# Designing a minibinder for a flavin reductase family protein

The target is a flavin reductase family protein from Emcibacteraceae.

Target sequence: MMEKALAGAMRRYASSVSVVSCRDRDGNCYAVTATAVSSVSFDPPSMLVCLNRKTALADVLVKVEEFAINFLNSNQVAVSNDCAGGRKAGERVEAENWNMEGDGTPTLKGAQAVILCRRTENHTYGSHEIFIGDVVDVEIEEKVDPLIYLNGQYGTFSPFPAAE

Starting binder: SDYAKLEFDDKEAIFTVTIKKGGKEVTKEVKGYGKTIEEIREEIEKIVKENISDEEKRELALEVFYWMMSQNIGENSVTVNLN

Every structure and binding change described here is a computational prediction, not a laboratory observation.

## The binder's second helix, strands and loops

How does p.Gly32Ala + p.Glu63Phe alter the way the binder recognises the target? Predicted recognition worsens sharply against the starting design, our first reference. Binder Glu63 forms a salt bridge with target Arg11, which phenylalanine cannot do, and binder Gly32 skims target Gly85 and Gly86. The mutant cannot be placed reliably, so its own contacts are unknown.

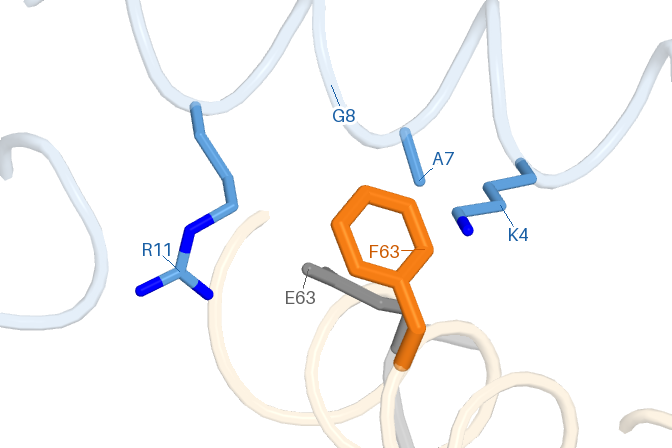
Edit p.Glu63Phe near target Lys4, Ala7, Gly8 and Arg11, with the old side chain gray, the new one orange and target residues blue. Only one of the repeated predictions is pictured each time, with dashes for its possible hydrogen bonds; the discussion ignores those that don't recur across predictions.

How would binding shift if the binder took on p.Lys11Arg + p.Ala13Leu + p.Lys35Pro? It is predicted to weaken greatly, with no dependable fit. In the reference, Lys11 rests on target Ala56, Ala13 on target Arg87 and Lys88, and Lys35 hardly meets the target. Leucine may crowd a tight spot, or proline may distort its loop.

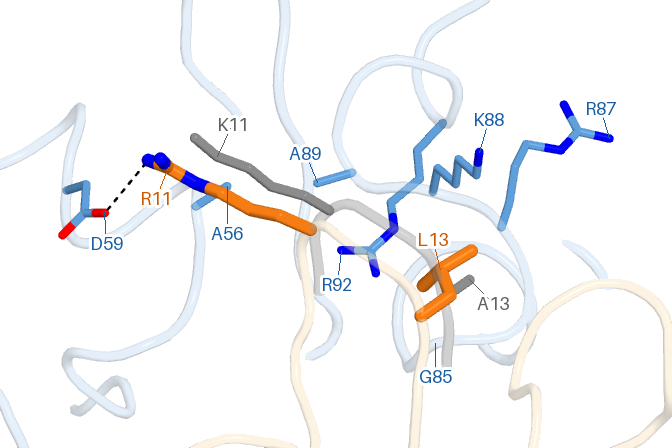
Edits p.Ala13Leu and p.Lys11Arg near target Ala56, Arg87 and Lys88.

Does the p.Lys35Glu + p.Gly74Ala mutant bind more tightly than the reference? No, less tightly by prediction, and its placement is uncertain. Both original loop residues only graze the target, so their contacts do not explain the loss.

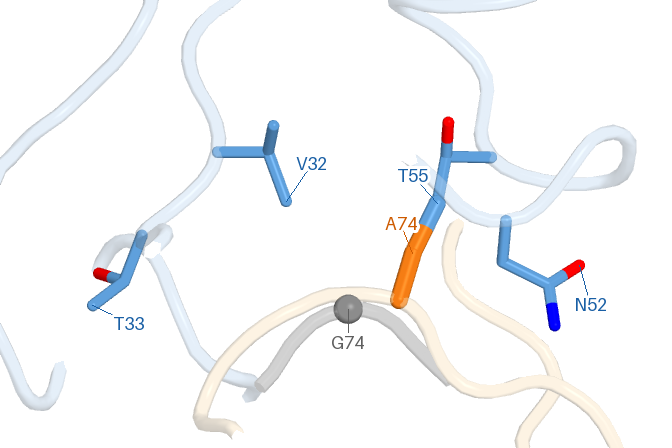
Edit p.Gly74Ala near target Val32, Thr33, Asn52 and Thr55.

What does p.Gly32Ala alone do to recognition? Modelled recognition worsens, again without a trustworthy placement. The binder's loop may need glycine's flexibility or small size beside target Gly85 and Gly86. The first mutant fares worse still, suggesting that p.Glu63Phe adds its own cost.

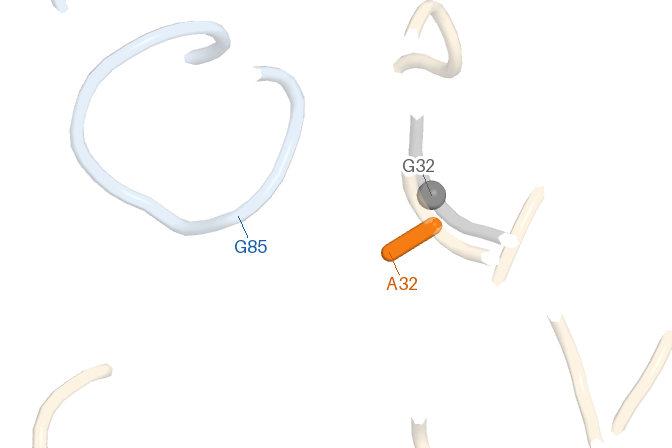
Edit p.Gly32Ala beside target Gly85.

How would binding shift with p.Trp67Tyr? It is not expected to shift appreciably, and the reference stays. Both rings lie against target Ala7 and Met10, so either aromatic seems able to cover this nonpolar patch of helix.

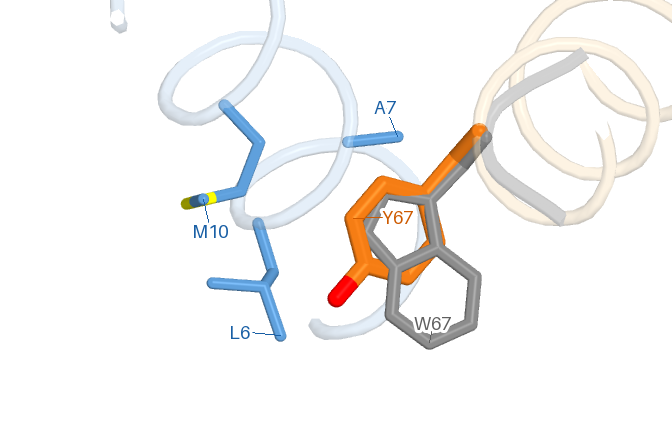
Edit p.Trp67Tyr near target Leu6, Ala7 and Met10.

## Around the target's first helix and Lys88 loop

Does p.Phe15Asn + p.Gln71Thr + p.Asn72Ser give a tighter binder? No, it is predicted to bind about as tightly and is not kept. Binder Thr71 still touches target Met10 but lacks glutamine's hydrogen bonds. Binder Ser72 gives up a hydrogen bond to target His128, and Asn15 loses an already faint contact. These interactions appear dispensable here.

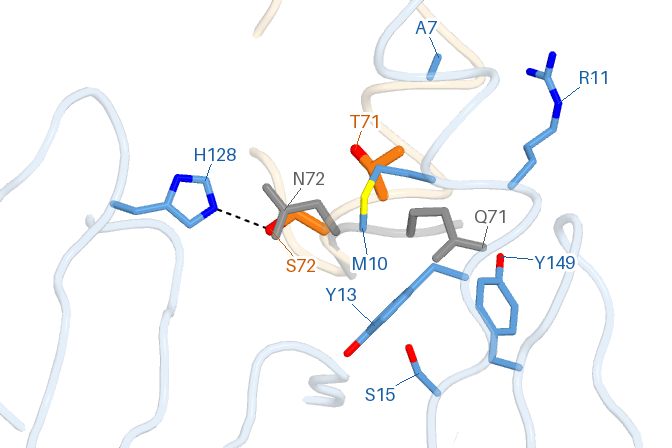
Edits p.Gln71Thr and p.Asn72Ser near target Met10, His128 and Tyr149.

How does p.Phe8Arg + p.Glu12Lys + p.Leu60Phe alter recognition? Predicted recognition worsens, and no convincing complex emerges. In the reference, Phe8 covers target Gly85, Glu12 pairs with target Lys88, and Leu60 meets target Met1 and Lys4. Adding positive charge near the target's basic loop is a plausible cause, though no edit is isolated.

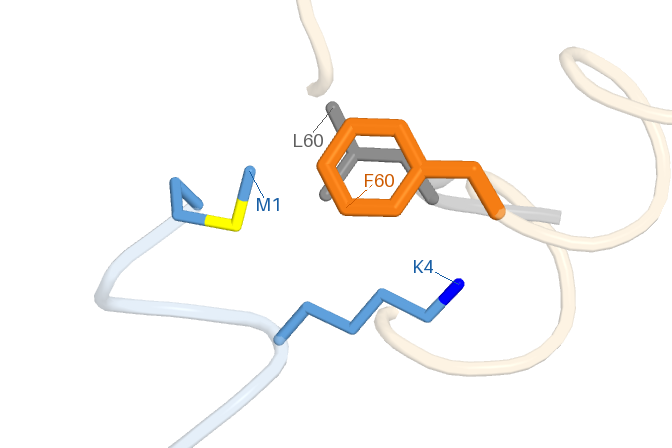
Edit p.Leu60Phe beside target Met1 and Lys4.

How would binding shift with p.Glu12Asp + p.Tyr33Leu? The model expects little change, so the reference stands. The binder's shorter Asp12 loses the salt bridge to target Lys88, while Leu33 takes over tyrosine's contact with target Arg87. Neither that bridge nor that ring looks essential.

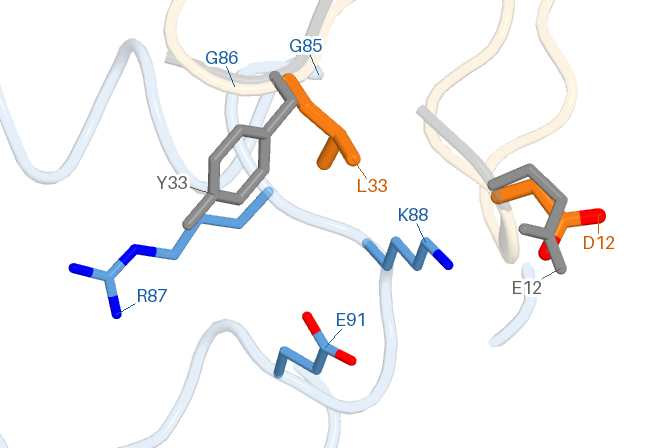
Edits p.Tyr33Leu and p.Glu12Asp near target Arg87, Lys88 and Glu91.

Does the p.Phe8Gln + p.Ala13Lys mutant bind more tightly? No, far less tightly by prediction, with no reliable placement. The binder loses its ring over target Gly85 and gains a long, positive side chain where alanine meets target Arg87 and Lys88. Lost packing, crowding or repulsion could each contribute.

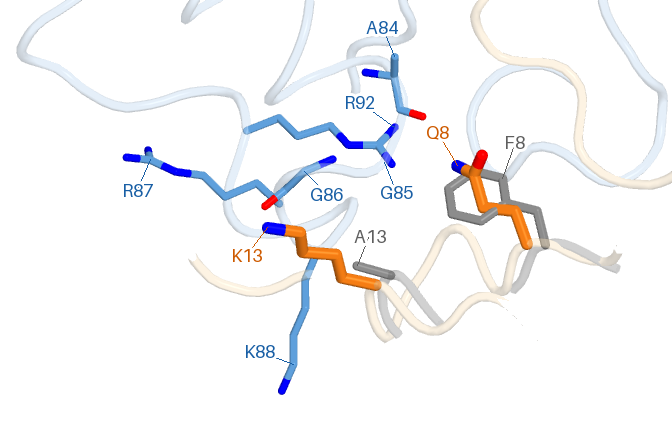
Edits p.Ala13Lys and p.Phe8Gln near target Gly85, Arg87 and Lys88.

## The target's Asn52 region and neighbouring surfaces

How does p.Asn76Gly + p.Ser77Asp alter recognition? Predicted recognition improves, and this mutant becomes the reference. Binder Gly76 gives up asparagine's contacts with target Asn52 and Lys54, but Asp77 forms a salt bridge with Lys54, which serine only brushes. Elsewhere, binder Trp67 reaches target Leu6 and binder Asp10 loses a backbone hydrogen bond. The new charge pair may help, but either edit could be responsible.

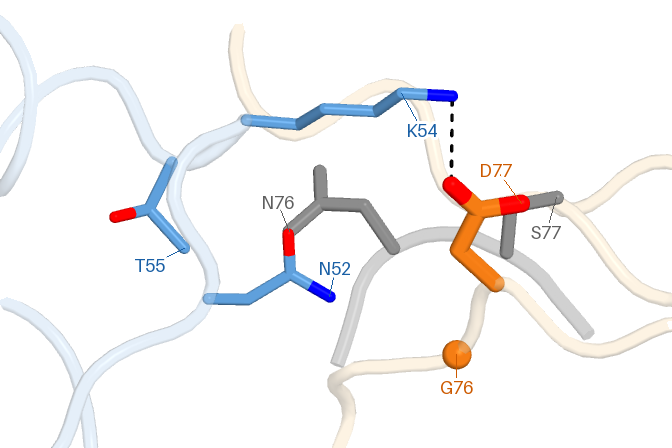
Edits p.Asn76Gly and p.Ser77Asp near target Asn52, Lys54 and Thr55.

How would binding shift with p.Gly32Ala + p.Trp67Pro? It is predicted to weaken. Binder Ala32 still skims target Gly85 and Gly86, while Pro67 keeps target Ala7 but loses Leu6 and Met10. Proline may also disturb the binder's helix, although p.Gly32Ala is already unfavourable alone.

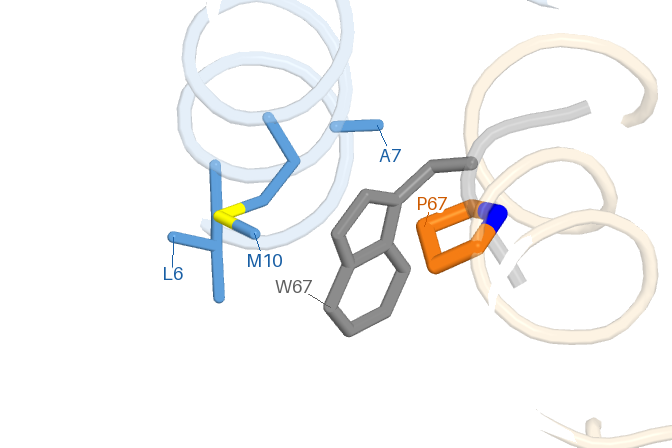
Edit p.Trp67Pro near target Leu6, Ala7 and Met10.

Does the p.Glu75Leu mutant bind more tightly? Yes, it is predicted to, and it becomes the reference. Binder Glu75 rests against target Asn52, whereas Leu75 hydrogen-bonds to Asn52 through its backbone and reaches target Ala84. This lone edit suggests that the site suits a hydrophobic side chain better than a carboxylate, which is costly to remove from water.

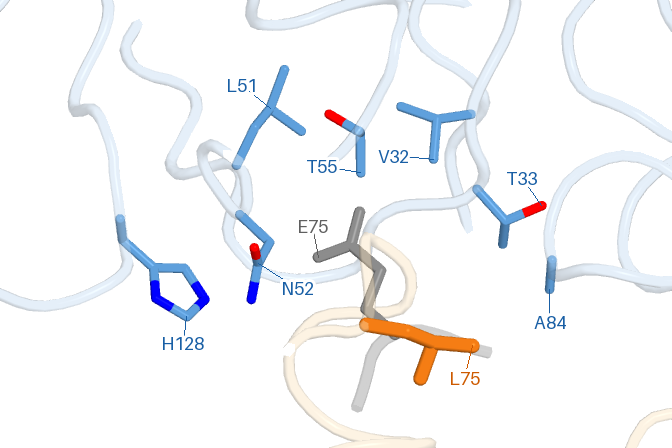
Edit p.Glu75Leu near target Thr33, Asn52 and Ala84.

What does p.Asp10Asn + p.Gly32Ser do to recognition? Modelled recognition worsens severely, leaving no credible fit. Binder Asp10 lies against target Thr55, hydrogen-bonds with Ala56 and Ala89, and forms a salt bridge with Arg92. Neutral asparagine cannot keep that bridge, and replacing binder Gly32 may add to the loss.

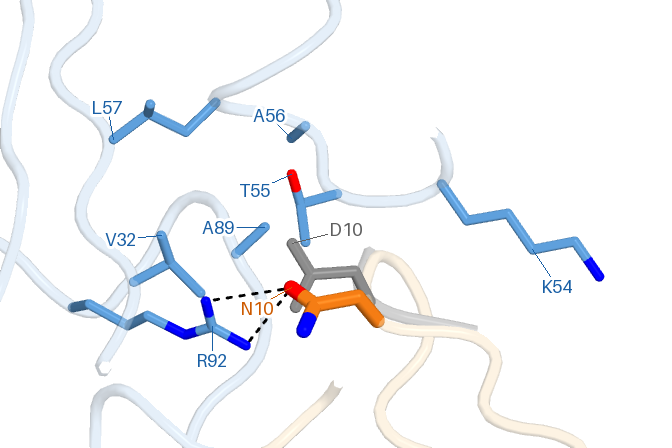
Edit p.Asp10Asn near target Thr55, Ala56, Ala89 and Arg92.

How would binding shift with p.Tyr33Glu + p.Ile73Ser? It is expected to strengthen, and both edits enter the reference. Binder residue 73 leaves target Thr33 and Ala84; as serine, it touches Leu51 and hydrogen-bonds to the backbones of Cys50 and Asn52. Binder Gln71 now meets target Thr33. Binder Glu33 loses contact with target Arg87 and sits near the like-charged Glu91, so the reseated loop around Ser73 is the likelier, though unproven, source of the gain.

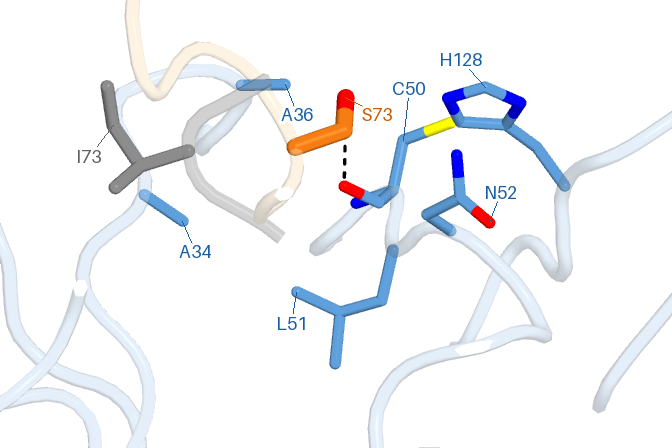
Edit p.Ile73Ser near target Cys50, Leu51 and Asn52, with the old binder laid onto the new pose.

## The surface around target Ala84 and the interface rim

Does p.Asp10Pro + p.Glu59Tyr + p.Gln71Glu give a tighter binder? No, predicted binding is much weaker. Binder Pro10 keeps only the backbone hydrogen bond with target Ala89, and Tyr59 loses glutamate's salt bridge to target Lys4. Binder Glu71 retains glutamine's contacts but brings charge against target Thr33 and Ala84. Losing Asp10's network is a likely contributor.

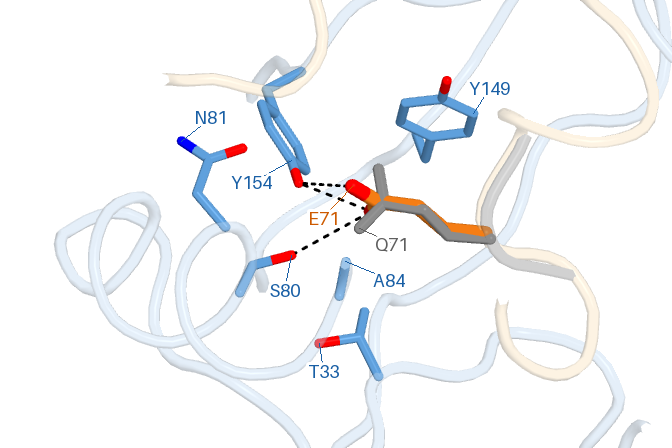
Edit p.Gln71Glu near target Thr33, Ala84 and Tyr154.

How does p.Lys11Glu + p.Glu33Met + p.Ile37Met alter recognition? Predicted recognition worsens. Binder residue 11 remains peripheral, Met33 trades a like-charge approach for contact with target Arg87 and Lys88, and Met37 gains target Ala84. However, binder Phe15 and Ile40 leave target Gly85, and binder Leu75 leaves Ala84, perhaps outweighing those gains.

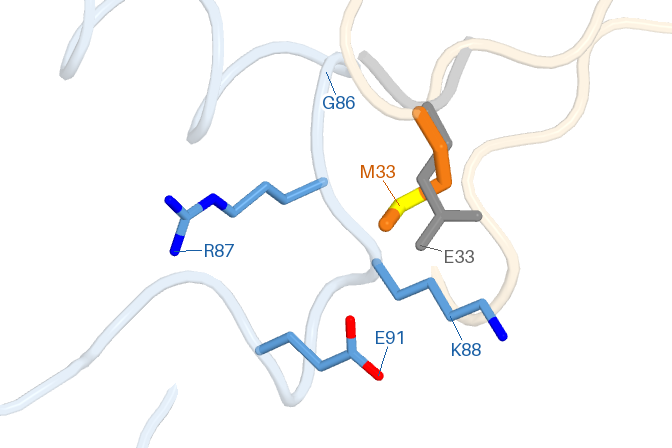
Edit p.Glu33Met near target Arg87, Lys88 and Glu91.

How would binding shift with p.Ile40Thr + p.Asp77Tyr? In the model it stays about level, and the reference is retained. Binder Thr40 loses target Gly85, while Tyr77 lies against target Lys54 without a salt bridge. Binder Tyr66 gains target Asn151. Either the bridge matters little or new packing compensates.

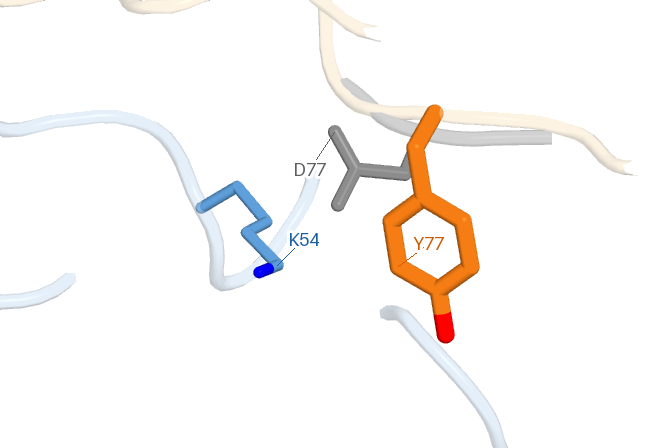
Edit p.Asp77Tyr beside target Lys54.

Does the p.Phe8Trp + p.Gln71Val + p.Leu75Tyr mutant bind more tightly? Yes, by prediction, and all three edits are kept. Binder Trp8 still covers target Gly85, and Tyr75 spans target Ala84 and Gly85. Binder Val71 gives up target Ala84 and a hydrogen bond to Tyr154, but meets Tyr149 and keeps Thr33 and Thr35. Binder Ile37 also gains target Ala84 and Tyr154. Better nonpolar coverage may explain the result, though no single edit can be credited.

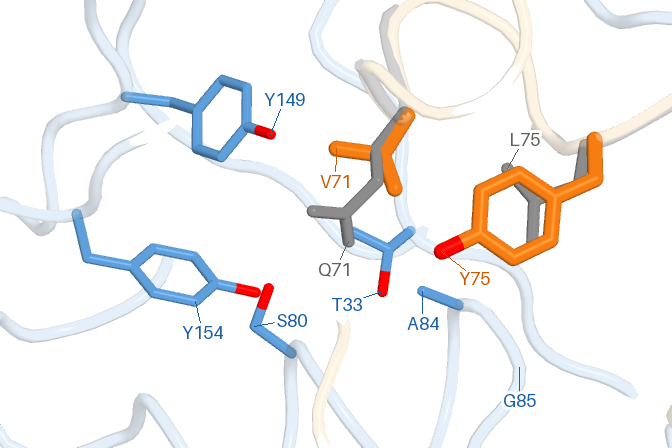
Edits p.Gln71Val and p.Leu75Tyr near target Thr33, Ala84, Gly85 and Tyr149.

## What this target wants from a binder

That last mutant is the best overall, with a confidently modelled interface and far better predicted binding than the start.

Final binder: SDYAKLEWDDKEAIFTVTIKKGGKEVTKEVKGEGKTIEEIREEIEKIVKENISDEEKRELALEVFYWMMSVNSGYGDVTVNLN

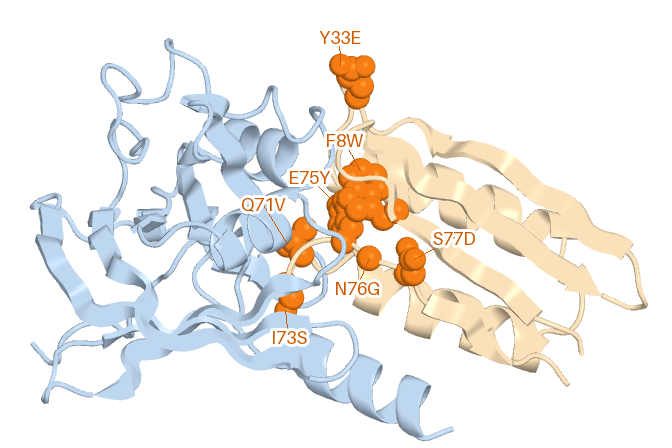
The whole final complex, with the target pale blue, the binder pale orange and side chains that differ from the start as orange spheres.

The predictions favour nonpolar cover over target Ala84 and Gly85, supplied by binder Trp8, Ile37 and Tyr75. The clearest single gain comes from replacing the acid at binder position 75 with a hydrophobic residue. Along the target's first helix, they favour an aromatic at binder position 67, accompanied by Leu60, Val64 and the Glu63 salt bridge to target Arg11.

In the best design, binder Val71 meets target Thr33 and Tyr149, while Asn72 and the small Ser73 make backbone hydrogen bonds to the target, followed by a flexible Gly76. Binder Asp10 appears to be an anchor at target Ala56, Ala89 and Arg92. The acids at binder positions 12 and 77 complement target Lys88 and Lys54, but their salt bridges look more negotiable.

The predictions argue against replacing binder Gly32. With less certainty, because these edits come in groups, they also discourage removing Asp10 or Glu63, enlarging Ala13, putting polar residues at position 8, placing positive charge near the target's basic loop, and introducing proline at the interface.